The target was a putative beta-lactamase-inhibitor-like PepSY-like domain-containing protein from Bacteroidota, or possibly one domain of it. Its site was a largely acidic surface of strands and adjoining loops, which also presented basic and aromatic side chains.

Target sequence: MKKLATMLFLFVGMTINAQESVVTQNELPQEAQSFIKKHFSQYTLDYIILDKEYFSSDDYTVRFSEGLKIEFNEKGEWTEIDGNYTEIPTEFISKNITSYVKAKFANTRIVKIEKGFFGTQEVKLSNGLELEFDSKGNFKRVDD

Starting antibody Fv: VH: EVQLVESGGGLVQPGKSLKLSCEASGFSFSSFHMHWVRQAPGRGLESVAYIKKDGSIIKYADAVKGRFTVSRDNAKNLLFLQMNILKSEDTAMYYCARGKWPIDYWGQGTMVTVSS VL: DIQMTQSPSSLPASLGDRVTINCQASQDINDVVNWYQQKPGKAPKLLIYYADDLFDGVPSRFSGSGSGRDSSFTISSLESEDIGSYYCQQTKKRLGTFGPGTKLEIK

In silico complex, binder last:
């Protein structure tokens, strides 16, 4: 009785997420593969989820054993990099952003970056603050 | 197609409660901060509540603090506004709105009328 | 809360006119001000964000500027479809506050 109820719950959960599938690294867009090789070669790939959207573009979620996550759009451009509260590589981040953080928020590290609509960029710091930058890397606000 | 559909409005007596719902579709709901904005008949826009995309930060207008509660269910693409101890001043069209930065899409609204 | 004021409250204008609406915040909001158009019976629509950035699909006759406490919104040549109410909003804070609105009417 309890095992049947558990199996039913798992089956319902699987059908709800039928648009998601596990894919291999070679199934990522070439731009995403190159980005990972260039900037994340020190990380151990765990798995990749492809999320197919019926009425919008697909996306990919790459997870690493260290707890880091990268999301890419269907063209292979990153849209989110989440270090799970650990510092992420910053060489691909605009120098306007990294210089601003060093100047205004000394003793912090960038632990997450996310691209928004209109080309905005949201940066999460190790102290929990979230900062908003425009598409040119100009600081706009602290998200309190 | 992006859609935000509000529901739960109606006529209610002062001191009573209503719960508004907003169902989102056509976009990744969990990627957006959400807002409730109201507009009294013939009046301007007034922010009511903000809730961060992960639900971890919530802000309220002073006029509704302690009476209204915003919440979201990202698994079901639902935004809620629980309105308690309603006053005649709460009479308004209530809009569900999404925004990462500026609000870039608004629902059609649900009318709440508080009258004895 | 950051209070927003807006002038004028009502603006009658002729087709082809250049019209300007002003907005002032109770404290410094940098350029984090947005402008919305609301046509009668409709939900608002975003026109301009971050003081001077045009939202996709918005005609180039709309423009804005702002820094500090002051911002403005301009229609370079008024068209009949521009009738409606216009609202500024600061989003320096998570809970953005709106100006009281400007009702634009064609004379």

All structures and outcomes came from computation, and nothing was measured at the bench. Each chain is numbered sequentially rather than by an antibody scheme. Binder residues are marked VH or VL, and unmarked residues belong to the target. The starting design served as the initial running best.

The first variant carried VH W101P in CDR-H3. The tryptophan had hydrogen-bonded to Glu132 and lain against it, Arg141 and Asp143. The predicted effect was negative, and the substitution was dropped. No reliable binding geometry emerged, so the loss of the broad indole ring and its hydrogen-bond donor was only a possible cause.

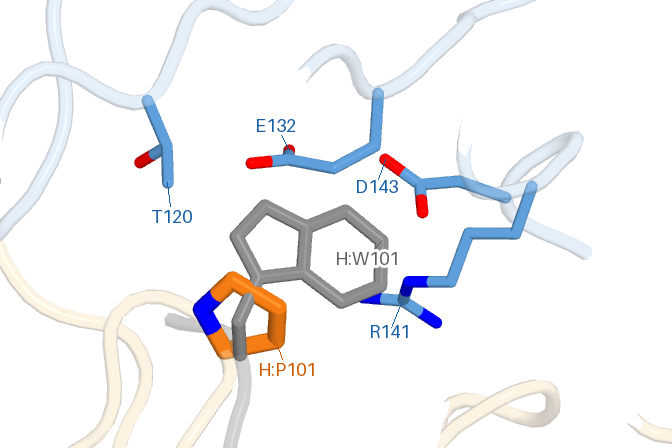
VH W101P beside Thr120, Glu132, Arg141 and Asp143, with the old side chain in gray, the new one in orange and target residues in blue. Only one of the repeated predictions is pictured each time, with dashes for its possible hydrogen bonds; the text counts only contacts that most of the models share.

VL F55Y added a hydroxyl to a framework ring that rested against Phe118, in a target loop. This was predicted to diminish binding, and the starting design stood. The complex could not be modelled with confidence, which left the hydroxyl's role unexplained.

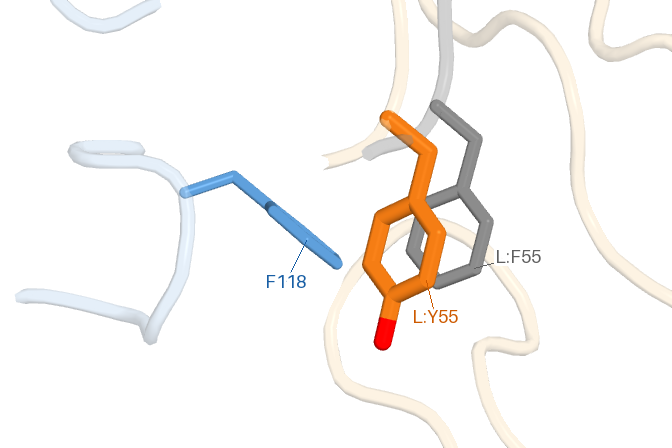
VL F55Y beside the target's Phe118.

The next variant combined VH F32M, VH W101P and VL K92I. VH Phe32 had contacted Phe117, VH Trp101 had covered Glu132, Arg141 and Asp143, and VL Lys92 had made a backbone hydrogen bond to Arg141. The predicted effect was strongly positive, and all three substitutions entered the running best. VH Met32 still met Phe117, while VH Pro101 only grazed Glu132 and Arg141, and VL Ile92 brushed Arg141 and Val142. VH Lys100 gained a salt bridge to Glu122. Since the proline had fared poorly alone, its effect seemed to depend on context, and no single substitution could be credited.

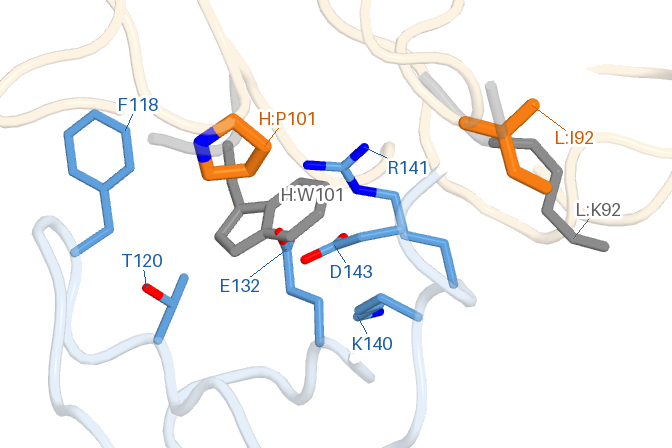
VH W101P and VL K92I with Phe118, Thr120, Glu132, Lys140, Arg141 and Asp143.

VH D104N, VL Y49M and VL Y50L were tried together. VH Asp104 and VL Tyr49 had bordered Phe118, while VL Tyr50 had lain against Thr120, Asp134 and Lys140 and hydrogen-bonded to Glu132. The set was predicted to diminish binding sharply and was discarded. It gave no dependable pose, although removing both tyrosine rings plausibly cost much of the complementary surface.

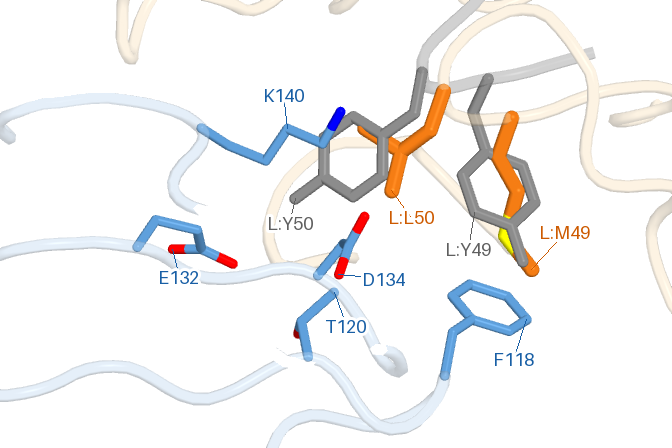
VL Y50L and VL Y49M with Phe118, Thr120, Glu132, Asp134 and Lys140.

In CDR-L1, VL D31T replaced an aspartate that leaned on Lys140 and formed a salt bridge with it. The predicted effect was neutral, so the aspartate stayed. Threonine hydrogen-bonded to Lys140, and VH Asp104 picked up contact with Phe117. A short polar group could apparently stand in for the charge.

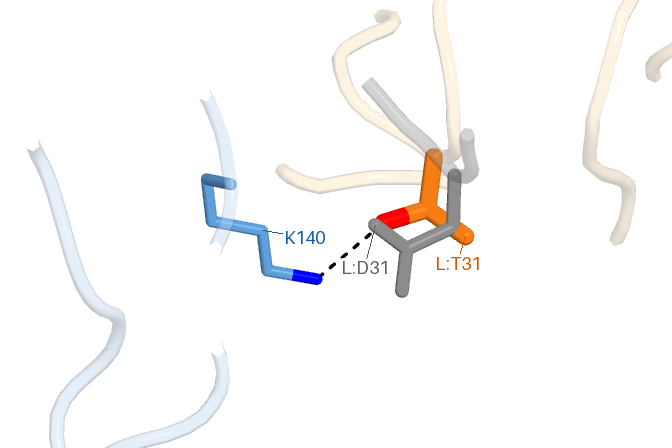
VL D31T beside Lys140.

VL D31E kept the charge of that same partner of Lys140 but lengthened it by a methylene. Here the predicted effect was negative, and the running best was unchanged. The salt bridge survived, but the close packing against Lys140 did not, and VH Lys53 came near the like-charged Lys112. Fit may therefore have mattered more than charge at this position.

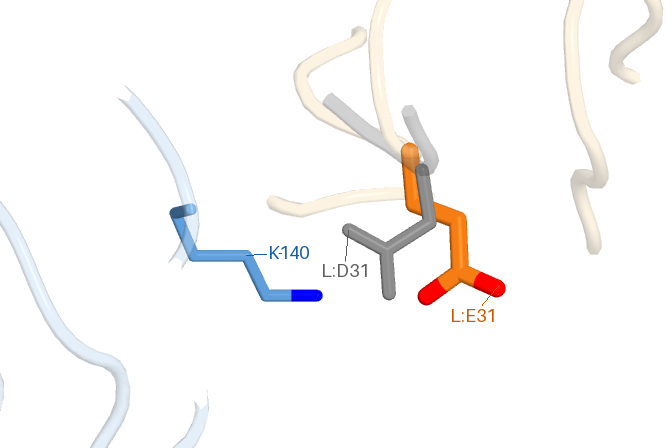
VL D31E beside Lys140.

VH D104G removed a CDR-H3 side chain that lay against Phe118. It was predicted to diminish binding and was not kept. Glycine made no lasting contact with the target, and its flexibility may also have loosened the loop.

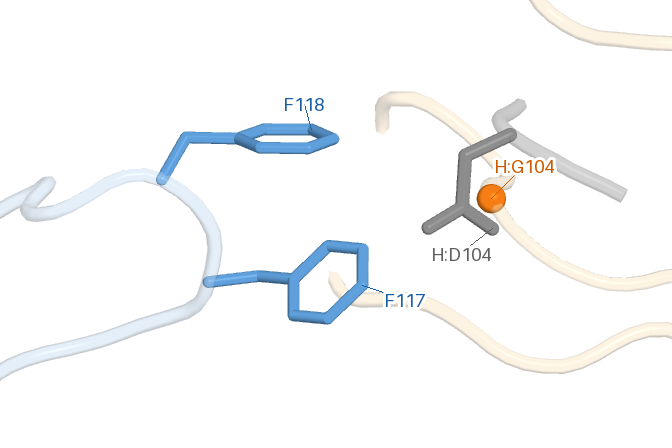
VH D104G with Phe117 and Phe118.

VL T91H altered a CDR-L3 residue whose backbone hydrogen-bonded to Arg141. The predicted effect was strongly negative, and threonine was retained. The variant could not be placed reliably on the target. Perhaps the bulkier imidazole disturbed the loop that presented this stretch of main chain.

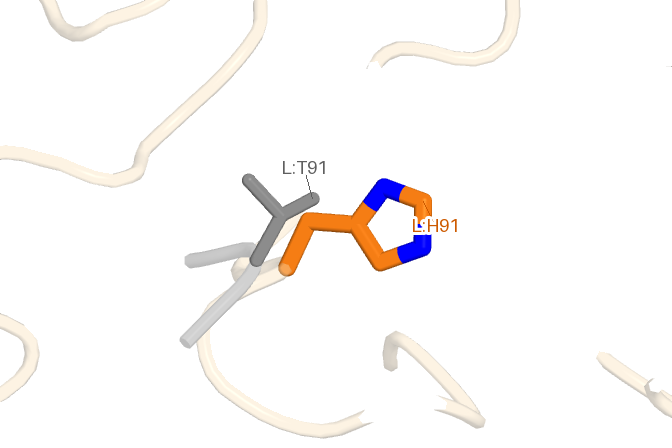
VL T91H, with no target residue near enough to be drawn.

Another variant joined VH K53Q, VH D104A and VL Y49S. VH Lys53 had formed a salt bridge with Glu114, and the other two residues had flanked Phe118. Together the substitutions were predicted to diminish binding greatly, and none was carried forward. Without a trustworthy pose or separate tests, the lost charge could not be distinguished from the thinner cover around Phe118 as a cause.

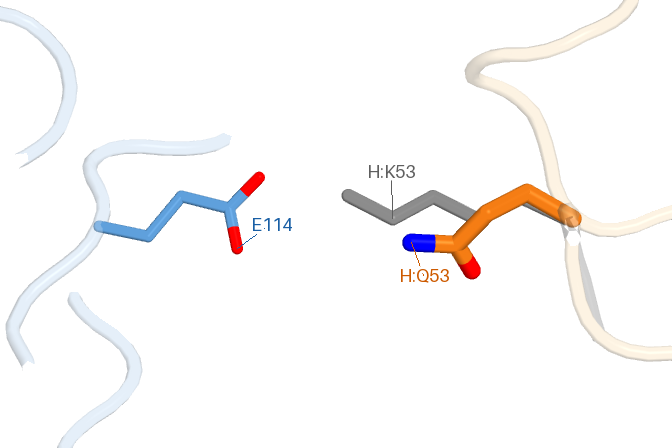
VH K53Q beside Glu114, with the variant laid onto the earlier design's pose.

VH P102A exchanged a CDR-H3 proline that sat against Phe118. The substitution was predicted to boost binding greatly and became part of the running best. Alanine itself only skimmed Phe118, but VH Lys100 gained salt bridges to Glu132 and Asp143 while approaching the like-charged Arg141. VL Arg94 lost its salt bridge to Asp144. Releasing one of two consecutive prolines may have let the loop settle better, though this did not establish the new ion pairs as the cause.

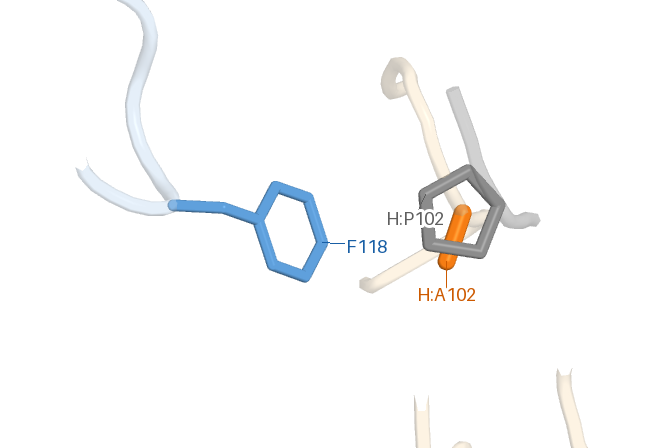
VH P102A beside Phe118.

VH G26P, VL D31V and VL T91S came as a group. VH Gly26 had been in glancing contact with the target's Phe55, VL Asp31 had paired with Lys140, and the VL Thr91 backbone had bonded to Arg141. Their predicted effect was strongly negative, and the group was set aside. No pose was convincing. A constrained CDR-H1, a nonpolar neighbour for Lys140 or a less well supported CDR-L3 could each have contributed.

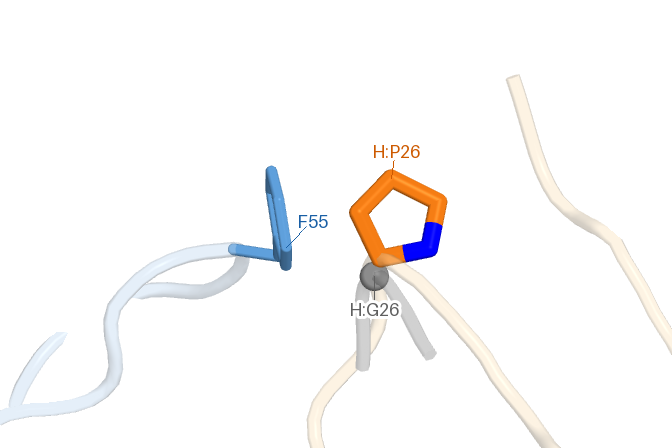
VH G26P beside the target's Phe55.

VH S31K changed a CDR-H1 serine that had no persistent contact with the target. The predicted effect was positive, and the lysine joined the running best. It formed a salt bridge with Asp59, suggesting that a long cationic side chain could recruit a carboxylate beyond the reach of serine.

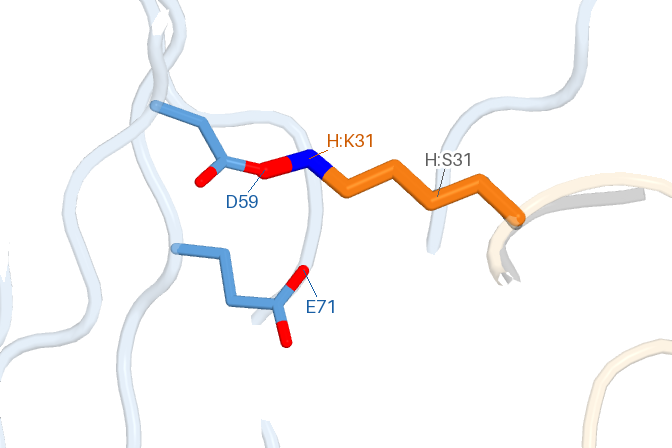
VH S31K with Asp59 and Glu71.

VH D104L put a hydrophobic side chain in place of the aspartate adjoining Phe118. This was predicted to diminish binding, and the aspartate remained. Leucine contacted Phe117 instead, as did VH Arg98, while VL Arg94 regained its salt bridge to Asp144 and VL Lys93 lost contact with that residue. As with glycine, giving up the contact with Phe118 was a likely cost.

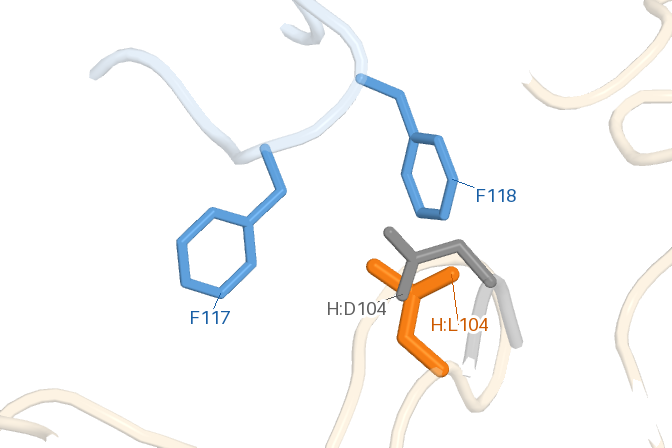
VH D104L with Phe117 and Phe118.

VH K100T was combined with VL D31T and VL I92L. VH Lys100 had bridged to Glu122, Glu132 and Asp143 while lying close to Arg141. VL Asp31 had paired with Lys140, and the VL Ile92 backbone had by now bonded to Arg141. Predicted binding was about unchanged, and the running best stood. VH Thr100 merely brushed Phe118, VL Thr31 hydrogen-bonded to Lys140, and VL Leu92 preserved the backbone bond. The salt bridges of VH Lys100 may have been worth little after desolvation and repulsion from Arg141, or the accompanying substitutions may have compensated.

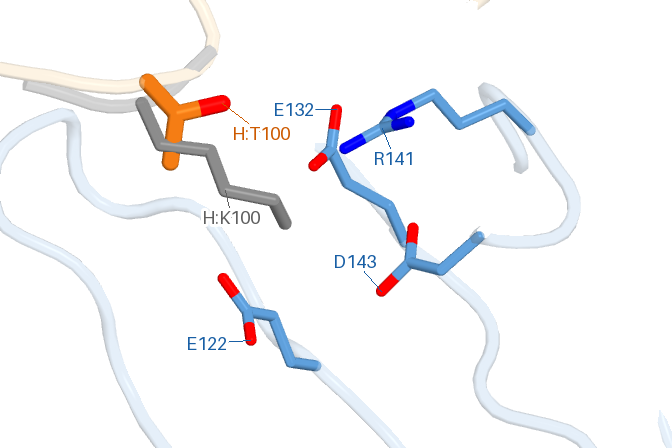
VH K100T with Glu122, Glu132, Arg141 and Asp143.

VL F55Y was tried again on the current running best, where the phenylalanine still met Phe118. This time the predicted effect was neutral, and the substitution was not adopted. Tyrosine maintained the contact, so tolerance of the hydroxyl appeared to depend on the surrounding design.

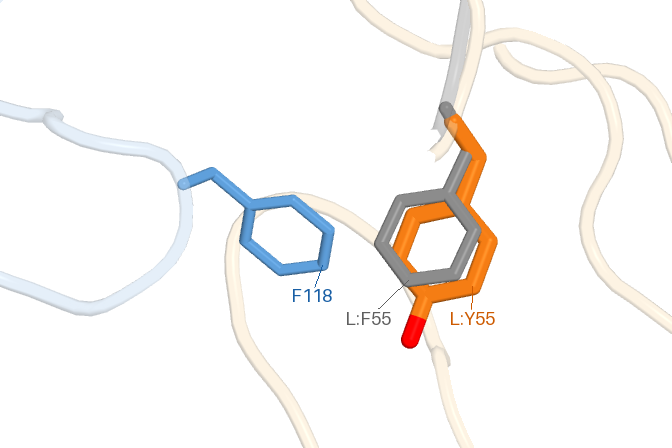
VL F55Y with Phe118.

VH M32F restored the original ring where methionine had been touching Phe117. It was predicted to leave binding much as it was, and methionine stayed. Phenylalanine made the same contact, implying that either hydrophobic side chain served in this background.

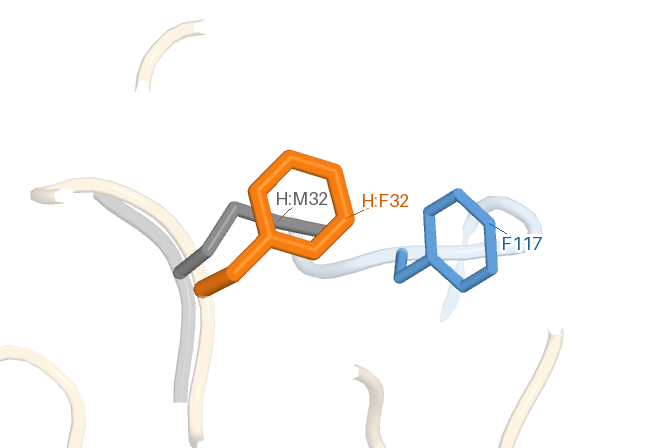
VH M32F beside Phe117.

VL F55L replaced the framework ring next to Phe118 with a branched aliphatic group. The predicted effect was strongly negative, and phenylalanine was kept. Leucine still reached Phe118, but VH Lys100 left Glu122, Glu132 and the vicinity of Arg141 and paired with Glu114. VH Arg98 also met Phe117, and VL Arg94 bridged to Asp144. An aromatic ring here may have seated Phe118 and the nearby CDR-H3 in a way that leucine could not.

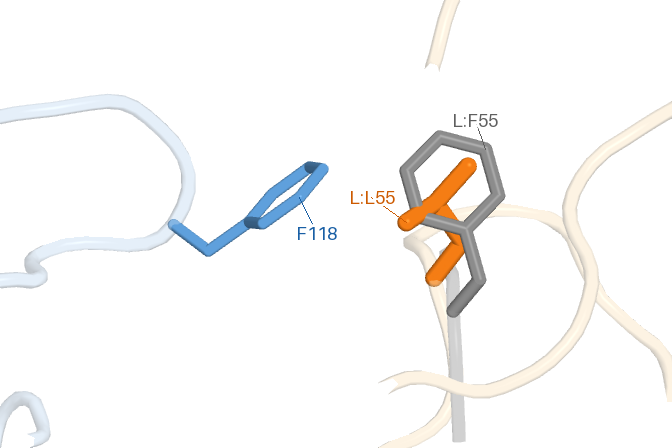
VL F55L beside Phe118.

The best design overall carried VH S31K, F32M, W101P and P102A together with VL K92I. Its interface was modelled with confidence, and it was predicted to bind far better than the starting Fv.

Final design: VH: EVQLVESGGGLVQPGKSLKLSCEASGFSFSKMHMHWVRQAPGRGLESVAYIKKDGSIIKYADAVKGRFTVSRDNAKNLLFLQMNILKSEDTAMYYCARGKPAIDYWGQGTMVTVSS VL: DIQMTQSPSSLPASLGDRVTINCQASQDINDVVNWYQQKPGKAPKLLIYYADDLFDGVPSRFSGSGSGRDSSFTISSLESEDIGSYYCQQTIKRLGTFGPGTKLEIK

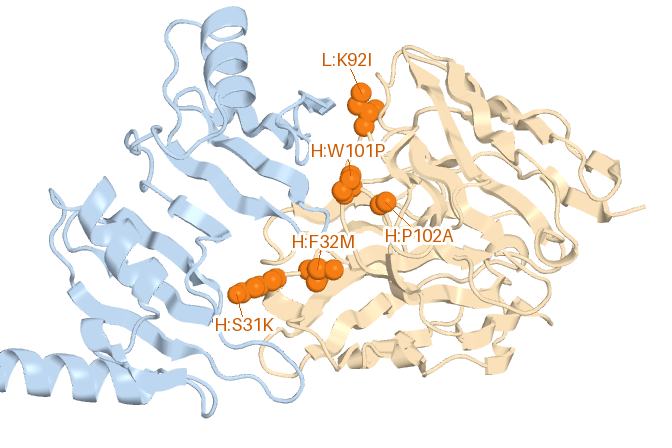
The whole final complex, with the target in pale blue, the binder in pale orange and side chains that differ from the start as orange spheres.

The predictions favored a binder that enclosed Phe118, using VH Pro101, Ala102 and Asp104 along with VL Leu46, Tyr49 and Phe55. Shape seemed to count for more than hydrophobicity alone. VL position 55 called for an aromatic ring, VH position 102 preferred alanine to proline, and VH position 104 preferred aspartate to glycine or leucine. Against neighbouring Phe117, VH position 32 accepted methionine or phenylalanine.

Around this core, the favored design met the target's acids with basic side chains: VH Lys31 at Asp59, VH Lys53 at Glu80 and Glu114, and VL Arg94 at Glu130 and Asp143. Only the first was tested in isolation, and the salt bridges of VH Lys100 appeared dispensable in one combination. Lys140 was best matched by a short polar residue, aspartate or threonine, at VL position 31, with VL Tyr50 alongside. Arg141 was held by the backbone of VL positions 91 and 92.

The predictions disfavored glutamate at VL position 31, histidine at VL position 91, VH W101P alone in the starting design, and the combinations that removed VL Tyr49 or Tyr50.